Student: The target is a bacterial ferritin-like domain-containing protein: MAKRATKSTKHDVKQELIDGLNEDLNLELEAVLRYLYHSASATGLLGHELREELKADIVGEMNHAVFLADKITALGGELDIKPSMPKKVRTAREMMKIDIAAERQVIANYTARIAQAQECGDRGLAIRLEDMLADETDHAEALERLGR

The starting minibinder is: MSSASAYLKELIAELIEALKKFMKNDDDDDDDDEDVFEEIAEIMVKILFAAADNGFDDLDEVISEVLDDLLED

Predicted structure:
Amino acid sequence: MAKRATKSTKHDVKQELIDGLNEDLNLELEAVLRYLYHSASATGLLGHELREELKADIVGEMNHAVFLADKITALGGELDIKPSMPKKVRTAREMMKIDIAAERQVIANYTARIAQAQECGDRGLAIRLEDMLADETDHAEALERLGR
Amino acid sequence: MSSASAYLKELIAELIEALKKFMKNDDDDDDDDEDVFEEIAEIMVKILFAAADNGFDDLDEVISEVLDDLLED
């Protein structure tokens, strides 16, 4: 036995998943805050178009946040709610750049979380995270199209 | 609008007003923002629980109404 893989105990792997889900929850809540701010602040040439896109996305992000919170609790974890505040920007184009970059970060986080869920043997969570990942991908592409 | 939708509308309006306070400070001083962070986090928790209890059936309509009301000013 060349290397006893320190078997991440079932509890250790589960805690890593809980910690990751909390990270993802906070990114979703940060997106809600940022989209509300951008929706309330966007004016001028692109402001109306951006606002309409972001209002629909806020609903999706809140649905993701509720799922994550319920799942963390079902796993026996505690919620650690501390979203970052939005960056102060003035133009719709800067808002879209920030929003697109944040979507890419969420996509990367869910990609890693899917692997963690699979390692835990929680296929139902992995499937739901894949659906959520697809949602974020669609949103990022819609914002990219709006900015072109 | 249901009673749950009205409550969610009030929470979202409160959140937007708190965000405006945060964004309105005249420059830069990040040390003064801690009270606003705590207020925003508390409102977010309330919104999350209200949404979990009642669902999001009217959320896009509520957000539109709050934003329209705020933009009229």

All structures and outcomes here are model-based predictions, untested by experiment.

What is the expected binding outcome of F22R with D60N?

Tutor: Probably greatly diminished binding, so the starting design remains the incumbent. Binder F22 lies against target M85, P86 and K88, while binder D60 only grazes target V59. The mutant has no reliable pose. Replacing an aromatic ring with a positive charge beside a lysine may be the problem, though the edits aren't separated.

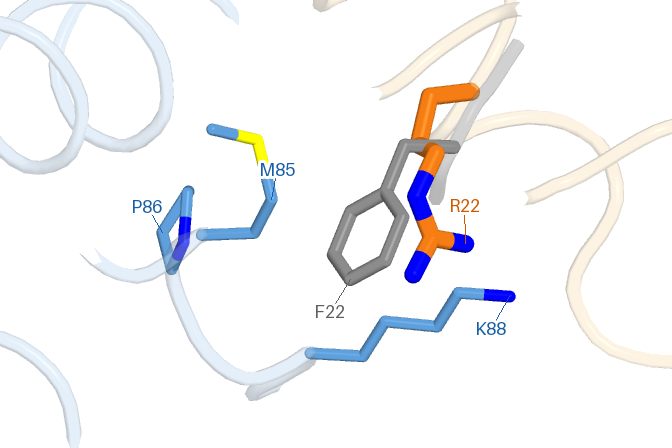
F22R near target M85, P86 and K88, with the old side chain gray, the new one orange and target residues blue. The close-ups each come from a single predicted structure, whose polar contacts are dashed; the text goes by what most predictions agree on, which may be fewer bonds.

Student: What do M23Q, A52V and I63A do to affinity?

Tutor: They lower predicted affinity sharply. In the incumbent, M23 rests on target Y37, I63 rests on target K55 and I58, and A52 brushes target V66. The mutant cannot be placed with confidence, but a more polar residue at binder 23 and a shorter one at 63 could both cost hydrophobic contact.

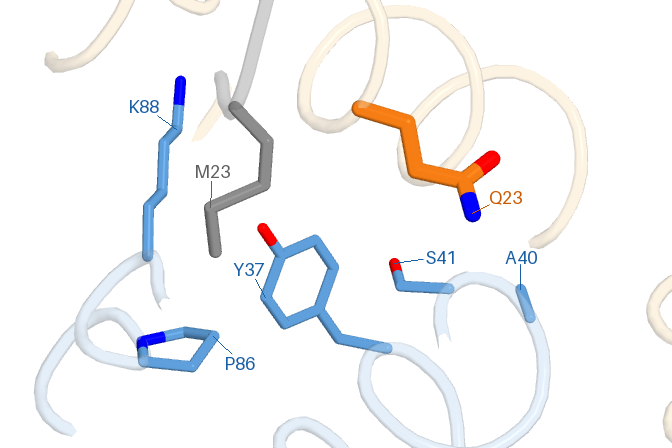
M23Q with target Y37, A40, S41, P86 and K88.

Student: Do N54L, D60L and L71A weaken or strengthen the grip?

Tutor: They strengthen the predicted grip greatly, and this mutant becomes the incumbent. On the binder's third helix, D60 hardly reached target V59, whereas L60 nestles against both V59 and K55. Leucine plausibly suits valine and the hydrocarbon stem of lysine better than aspartate does. Binder loop position 54 has no lasting target contact either way, and A71 still touches target R51. Binder L8 and I12 also gain contact with target M62 and L36, respectively. No edit can take sole credit.

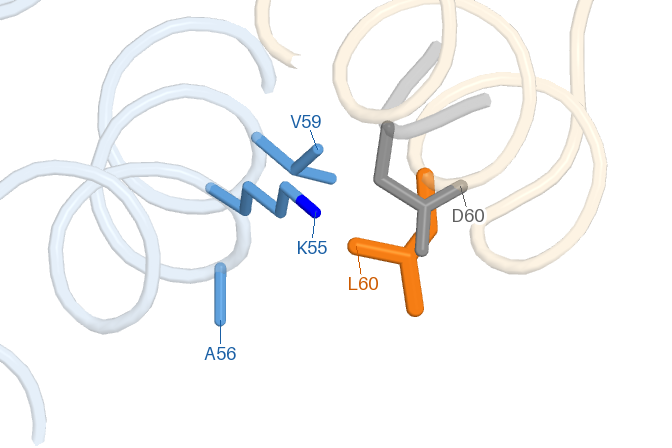
D60L with target K55, A56 and V59.

Student: Do L15F, N25S and L67I leave the target bound more firmly?

Tutor: No, far less firmly in the prediction. Binder F15 and I67 keep their predecessors' contacts and both add target L36, while binder 25 still skims target K88. However, binder L8 loses target M62, and binder I40 loses target L33. The new shapes may disturb neighbouring packing, but the contacts don't clearly explain so large a drop.

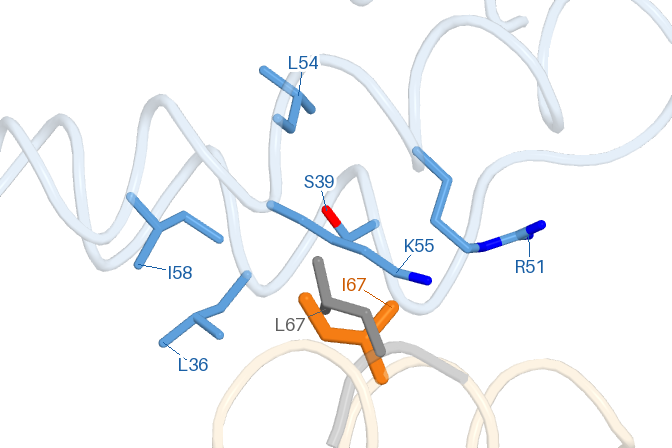
L67I with target L36, S39, R51, L54, K55 and I58.

Student: Is the mutant with F56L and L67V a downgrade?

Tutor: No, it is predicted to be a lateral move, so the incumbent stays. Binder V67 retains leucine's contacts with target S39, R51 and K55. Binder L56 only brushes target V59 and N63, where phenylalanine sat against V59. These smaller hydrophobic residues seem adequate.

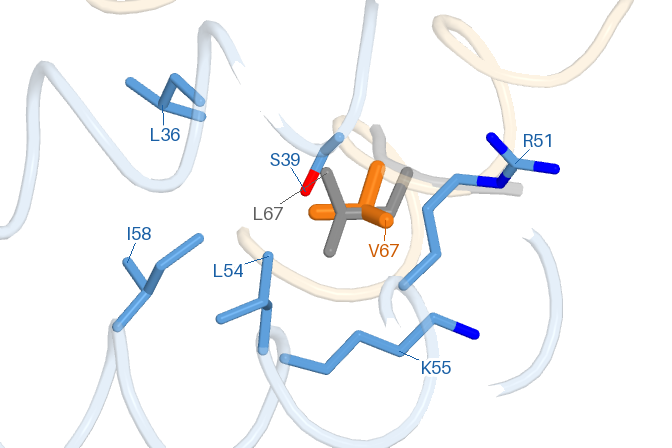
L67V with target L36, S39, R51, L54, K55 and I58.

Student: Explain what D26E, F56Y and D68L do to binding.

Tutor: They leave predicted binding about unchanged and aren't kept. Binder Y56 meets target V59 as phenylalanine did. Two salt bridges vanish, from binder D26 to target K88 and from binder D68 to target K55, so neither appears essential. Removing D68 also takes a negative charge away from target E52, which may compensate.

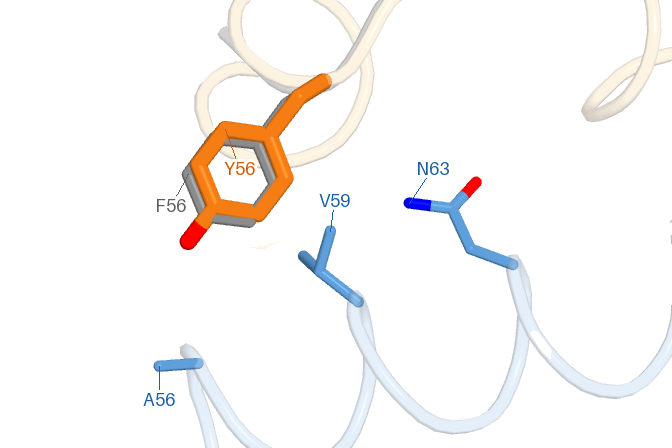
F56Y with target A56, V59 and N63.

Student: What outcome is expected from F22Y, M23G and L67V?

Tutor: Probably unchanged binding, leaving the incumbent in place. Binder Y22 extends from target M85 to Y37, P86 and K88, hydrogen-bonding to the P86 backbone. Binder G23 gives up most of methionine's contact with those last three residues, and binder V67 loses target S39. Gains and losses may cancel.

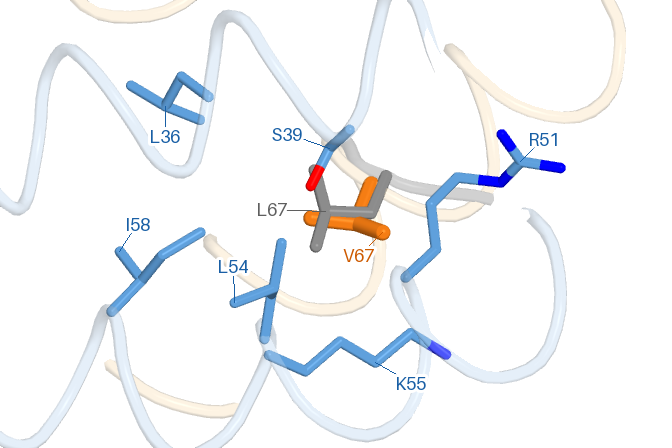
L67V with target L36, S39, R51, L54, K55 and I58.

Student: How do I12Y and L67A affect affinity?

Tutor: Predicted affinity falls steeply. Binder Y12 still meets target L36, but binder A67 keeps only target K55, losing S39 and R51. Alanine may be too small where valine sufficed, though the bulky tyrosine could also be responsible.

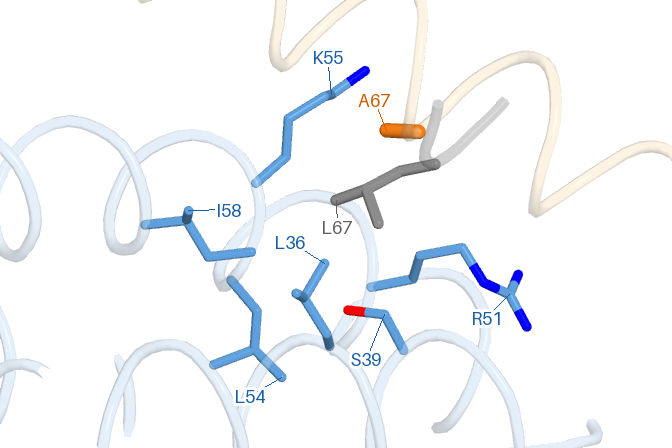
L67A with target L36, S39, R51, L54, K55 and I58.

Student: Do M23A and A41T loosen or tighten the grip?

Tutor: They tighten it in the model, making this mutant the incumbent. Binder A23 keeps target Y37 but gives up methionine's contacts with P86 and K88. Binder F22 now reaches target P86, and binder L19 shifts from target L33 to L36 and Y37. On the second helix, T41 lightly touches target P83 and M85 as well as I81. A small residue at 23 may let the first helix settle differently, but T41 could contribute too.

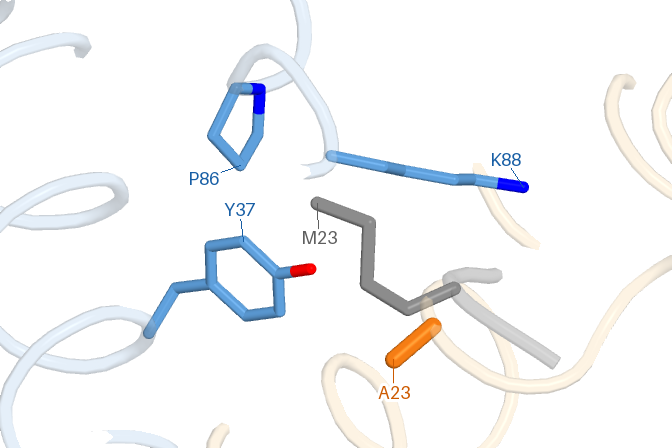
M23A with target Y37, P86 and K88.

Student: Is the target held more firmly with L59R, I63V and L70E?

Tutor: No, the predicted hold is weaker. Binder R59 trades packing against target V59 for a hydrogen bond to N63. Binder V63 keeps target I58 and V59 but loses K55 and M62, and binder E70 leaves target S39 and A40. One hydrogen bond apparently cannot repay that much lost packing.

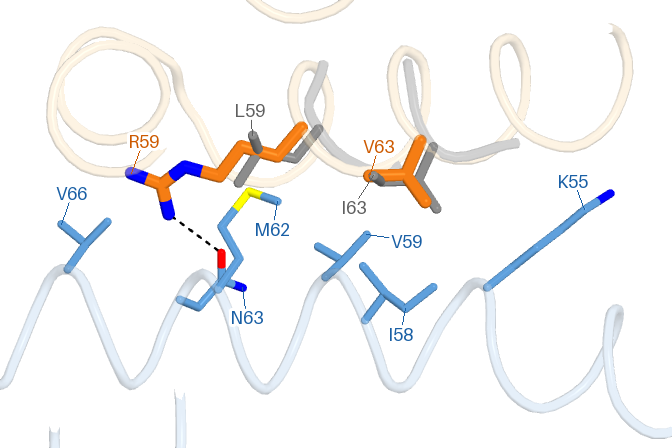
I63V and L59R with target K55, I58, V59, M62, N63 and V66.

Student: Should A23E, M44F and I47D count as a downgrade?

Tutor: Yes, a large predicted downgrade. Binder M44 fits against target L29, V32 and L33, and F44 loses all three. A rigid ring may not fit where flexible methionine does. Binder D47 loses isoleucine's light touch on target M62, while binder E23 stays on target Y37. Those new charges beside nonpolar surfaces may add to the cost.

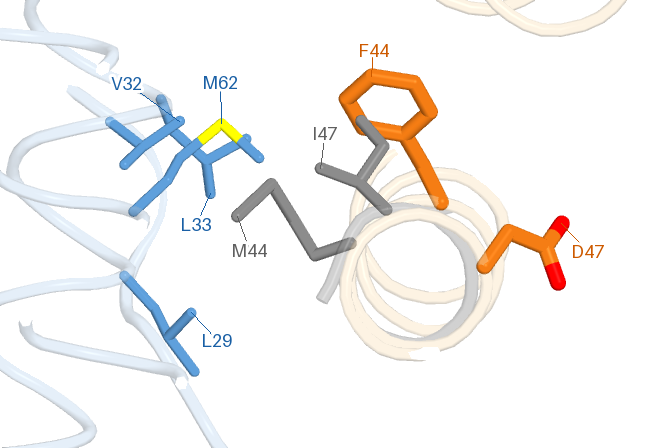
M44F and I47D with target L29, V32, L33 and M62.

Student: Explain the effect of F49Y with L67N.

Tutor: They impair predicted binding. Binder 49 only grazes target L79 with either ring. Binder N67 touches target R51 and hydrogen-bonds to its backbone, but abandons leucine's contacts with S39 and K55. Binder D68 also loses its salt bridge. Position 67 probably prefers a nonpolar side chain.

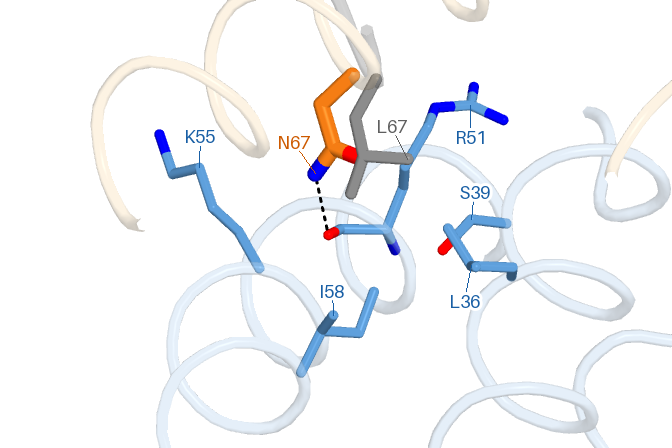
L67N with target L36, S39, R51, K55 and I58.

Student: What is the expected outcome of L48M with L60I?

Tutor: Probably much diminished binding. The binder adopts a different pose, losing the contacts of L48 with target A65 and V66 and of L60 with target V59. Both edits remain hydrophobic, which suggests that shape matters at one or both positions.

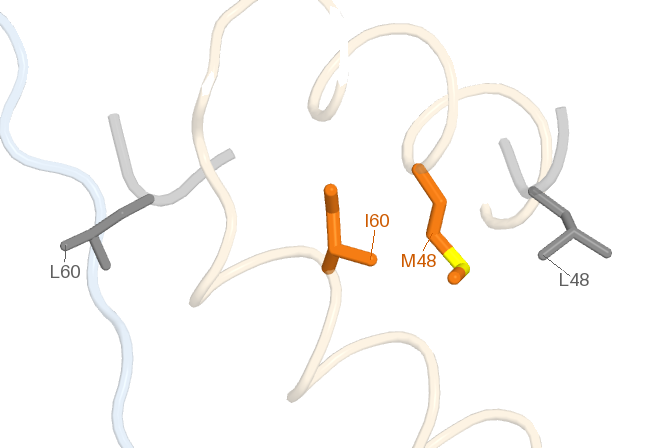
L48M and L60I, with the old binder laid onto the new pose and no target residue close enough to draw.

Student: What do L8F and I12M do to affinity?

Tutor: Nothing meaningful; predicted affinity holds steady, and the incumbent stays. Binder M12 takes over isoleucine's contact with target L36. Binder F8 loses target M62, but binder I47 picks it up, perhaps compensating.

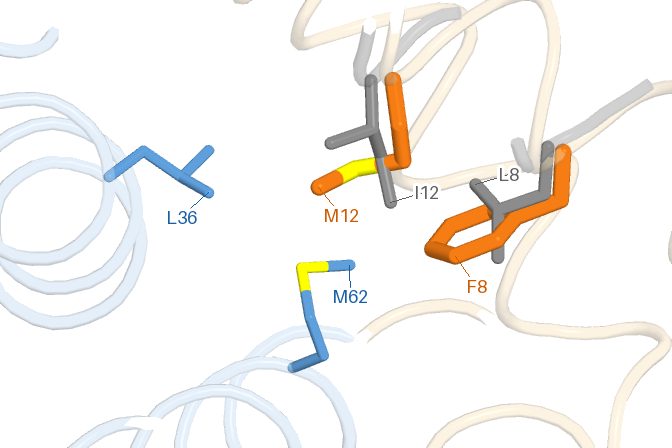
I12M and L8F with target L36 and M62.

Student: Do F22Y, F37Y and L48R weaken or strengthen the grip?

Tutor: They weaken the predicted grip greatly, leaving no dependable pose. F22Y was tolerated earlier, so suspicion falls on the others. Binder R48 brings a charge to the position that covered nonpolar target A65 and V66, and binder Y37 adds a hydroxyl to the ring that lay on target M85.

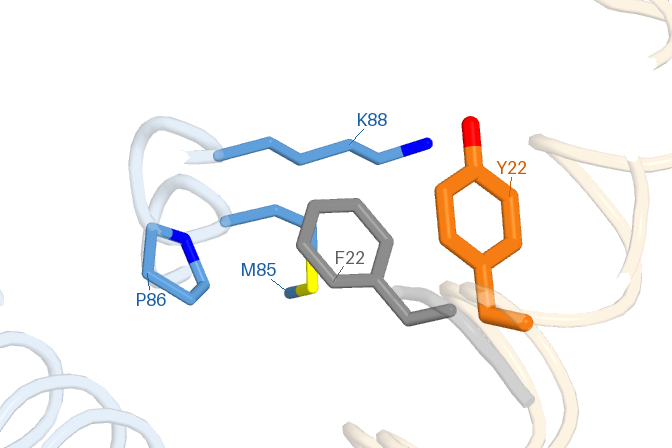
F22Y with target M85, P86 and K88, the mutant laid onto the earlier design's pose.

Student: Do F56I and S64G give a firmer hold?

Tutor: No, a looser one is predicted. Binder I56 only skims target V59 and N63, and binder G64 largely loses serine's contact with target K55. Leucine at 56 made similarly light contact in a neutral mutant, so glycine destabilizing the helix, or isoleucine's different branching, may matter more.

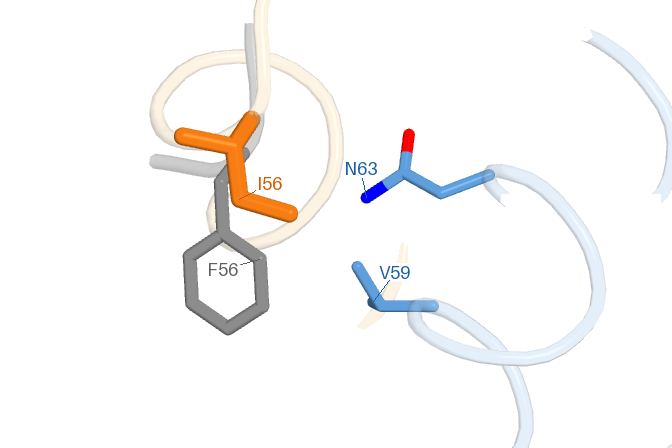
F56I with target V59 and N63.

Student: Is the mutant with L48Q, L59I and S64A a downgrade?

Tutor: Yes, a large one in the prediction. The pose changes: binder 48 moves from target A65 and V66 to K55, binder 59 from target V59 to Y37 and A40, and binder 64 from target K55 to M85. Every mutant replacing L48 fares badly, suggesting it anchors the pose, although it is never edited alone.

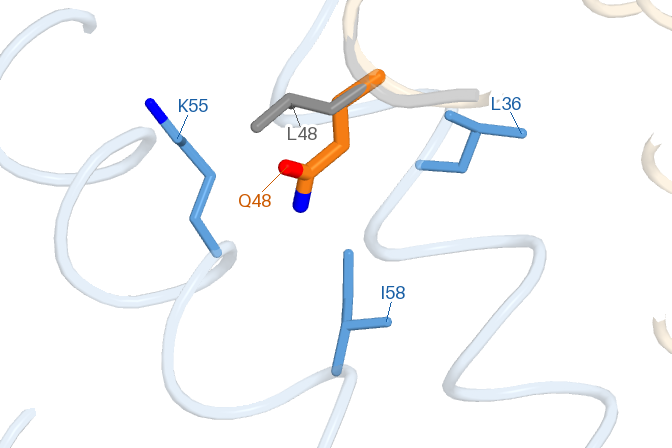
L48Q with target L36, K55 and I58, the old binder laid onto the new pose.

Student: Explain what L19Q, F37E and I63T do.

Tutor: They severely impair predicted binding. Binder Q19 keeps target Y37 but loses L36, binder E37 loses target M85, and binder T63 retains only target I58. Each puts a polar group where a hydrophobic one packed, which probably erodes the interface on all three helices.

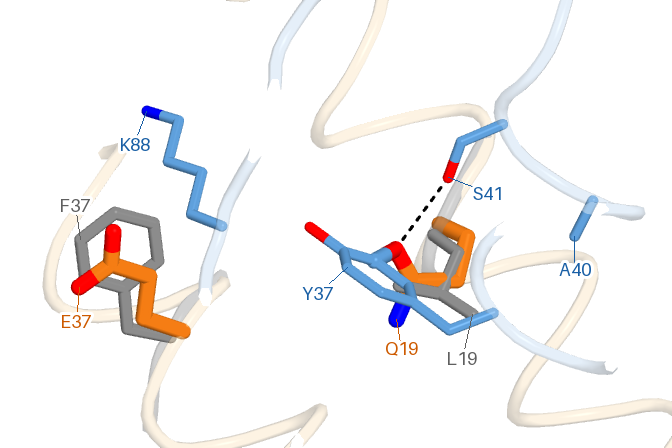
L19Q and F37E with target Y37, A40, S41 and K88, the old binder laid onto the new pose.

Student: Which design comes out best?

Tutor: The one carrying M23A, A41T, N54L, D60L and L71A, predicted to bind far better than the start: MSSASAYLKELIAELIEALKKFAKNDDDDDDDDEDVFEEITEIMVKILFAAADLGFDDLLEVISEVLDDLAED

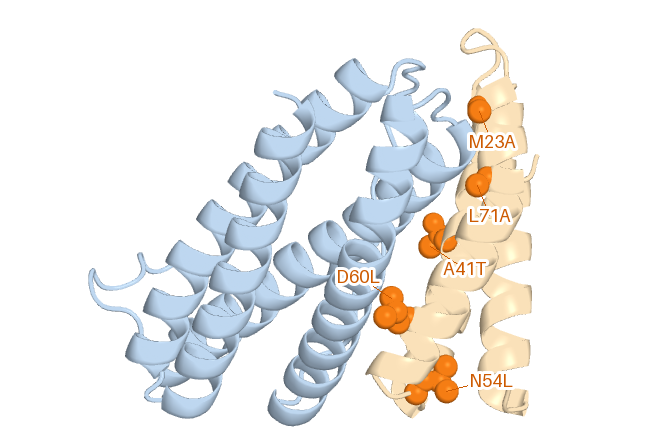
The final complex, with the target pale blue, the binder pale orange and side chains that differ from the start as orange spheres.

Student: What does this target want from a binder?

Tutor: The predictions favor a broad, closely fitted hydrophobic face, though the grouped edits make each position's role an inference. On the binder's first helix, they favor L15 and L19 against target L33, L36 and Y37, an aromatic residue at 22 against target M85, P86 and K88, and a small one at 23. On the second, they favor F37 on target M85, flexible M44 on target L29, V32 and L33, and L48 on target A65 and V66. On the third, they favor L59, L60 and I63 around target V59, and leucine or valine at 67 beside target K55.

Binder positions 8, 12 and 56 tolerate some hydrophobic alternatives, and the salt bridges appear dispensable. The predictions argue against adding charged or polar groups at the core positions, shrinking I63, or trading packing for a lone hydrogen bond. Even hydrophobic replacements at binder 44 and 48 look risky.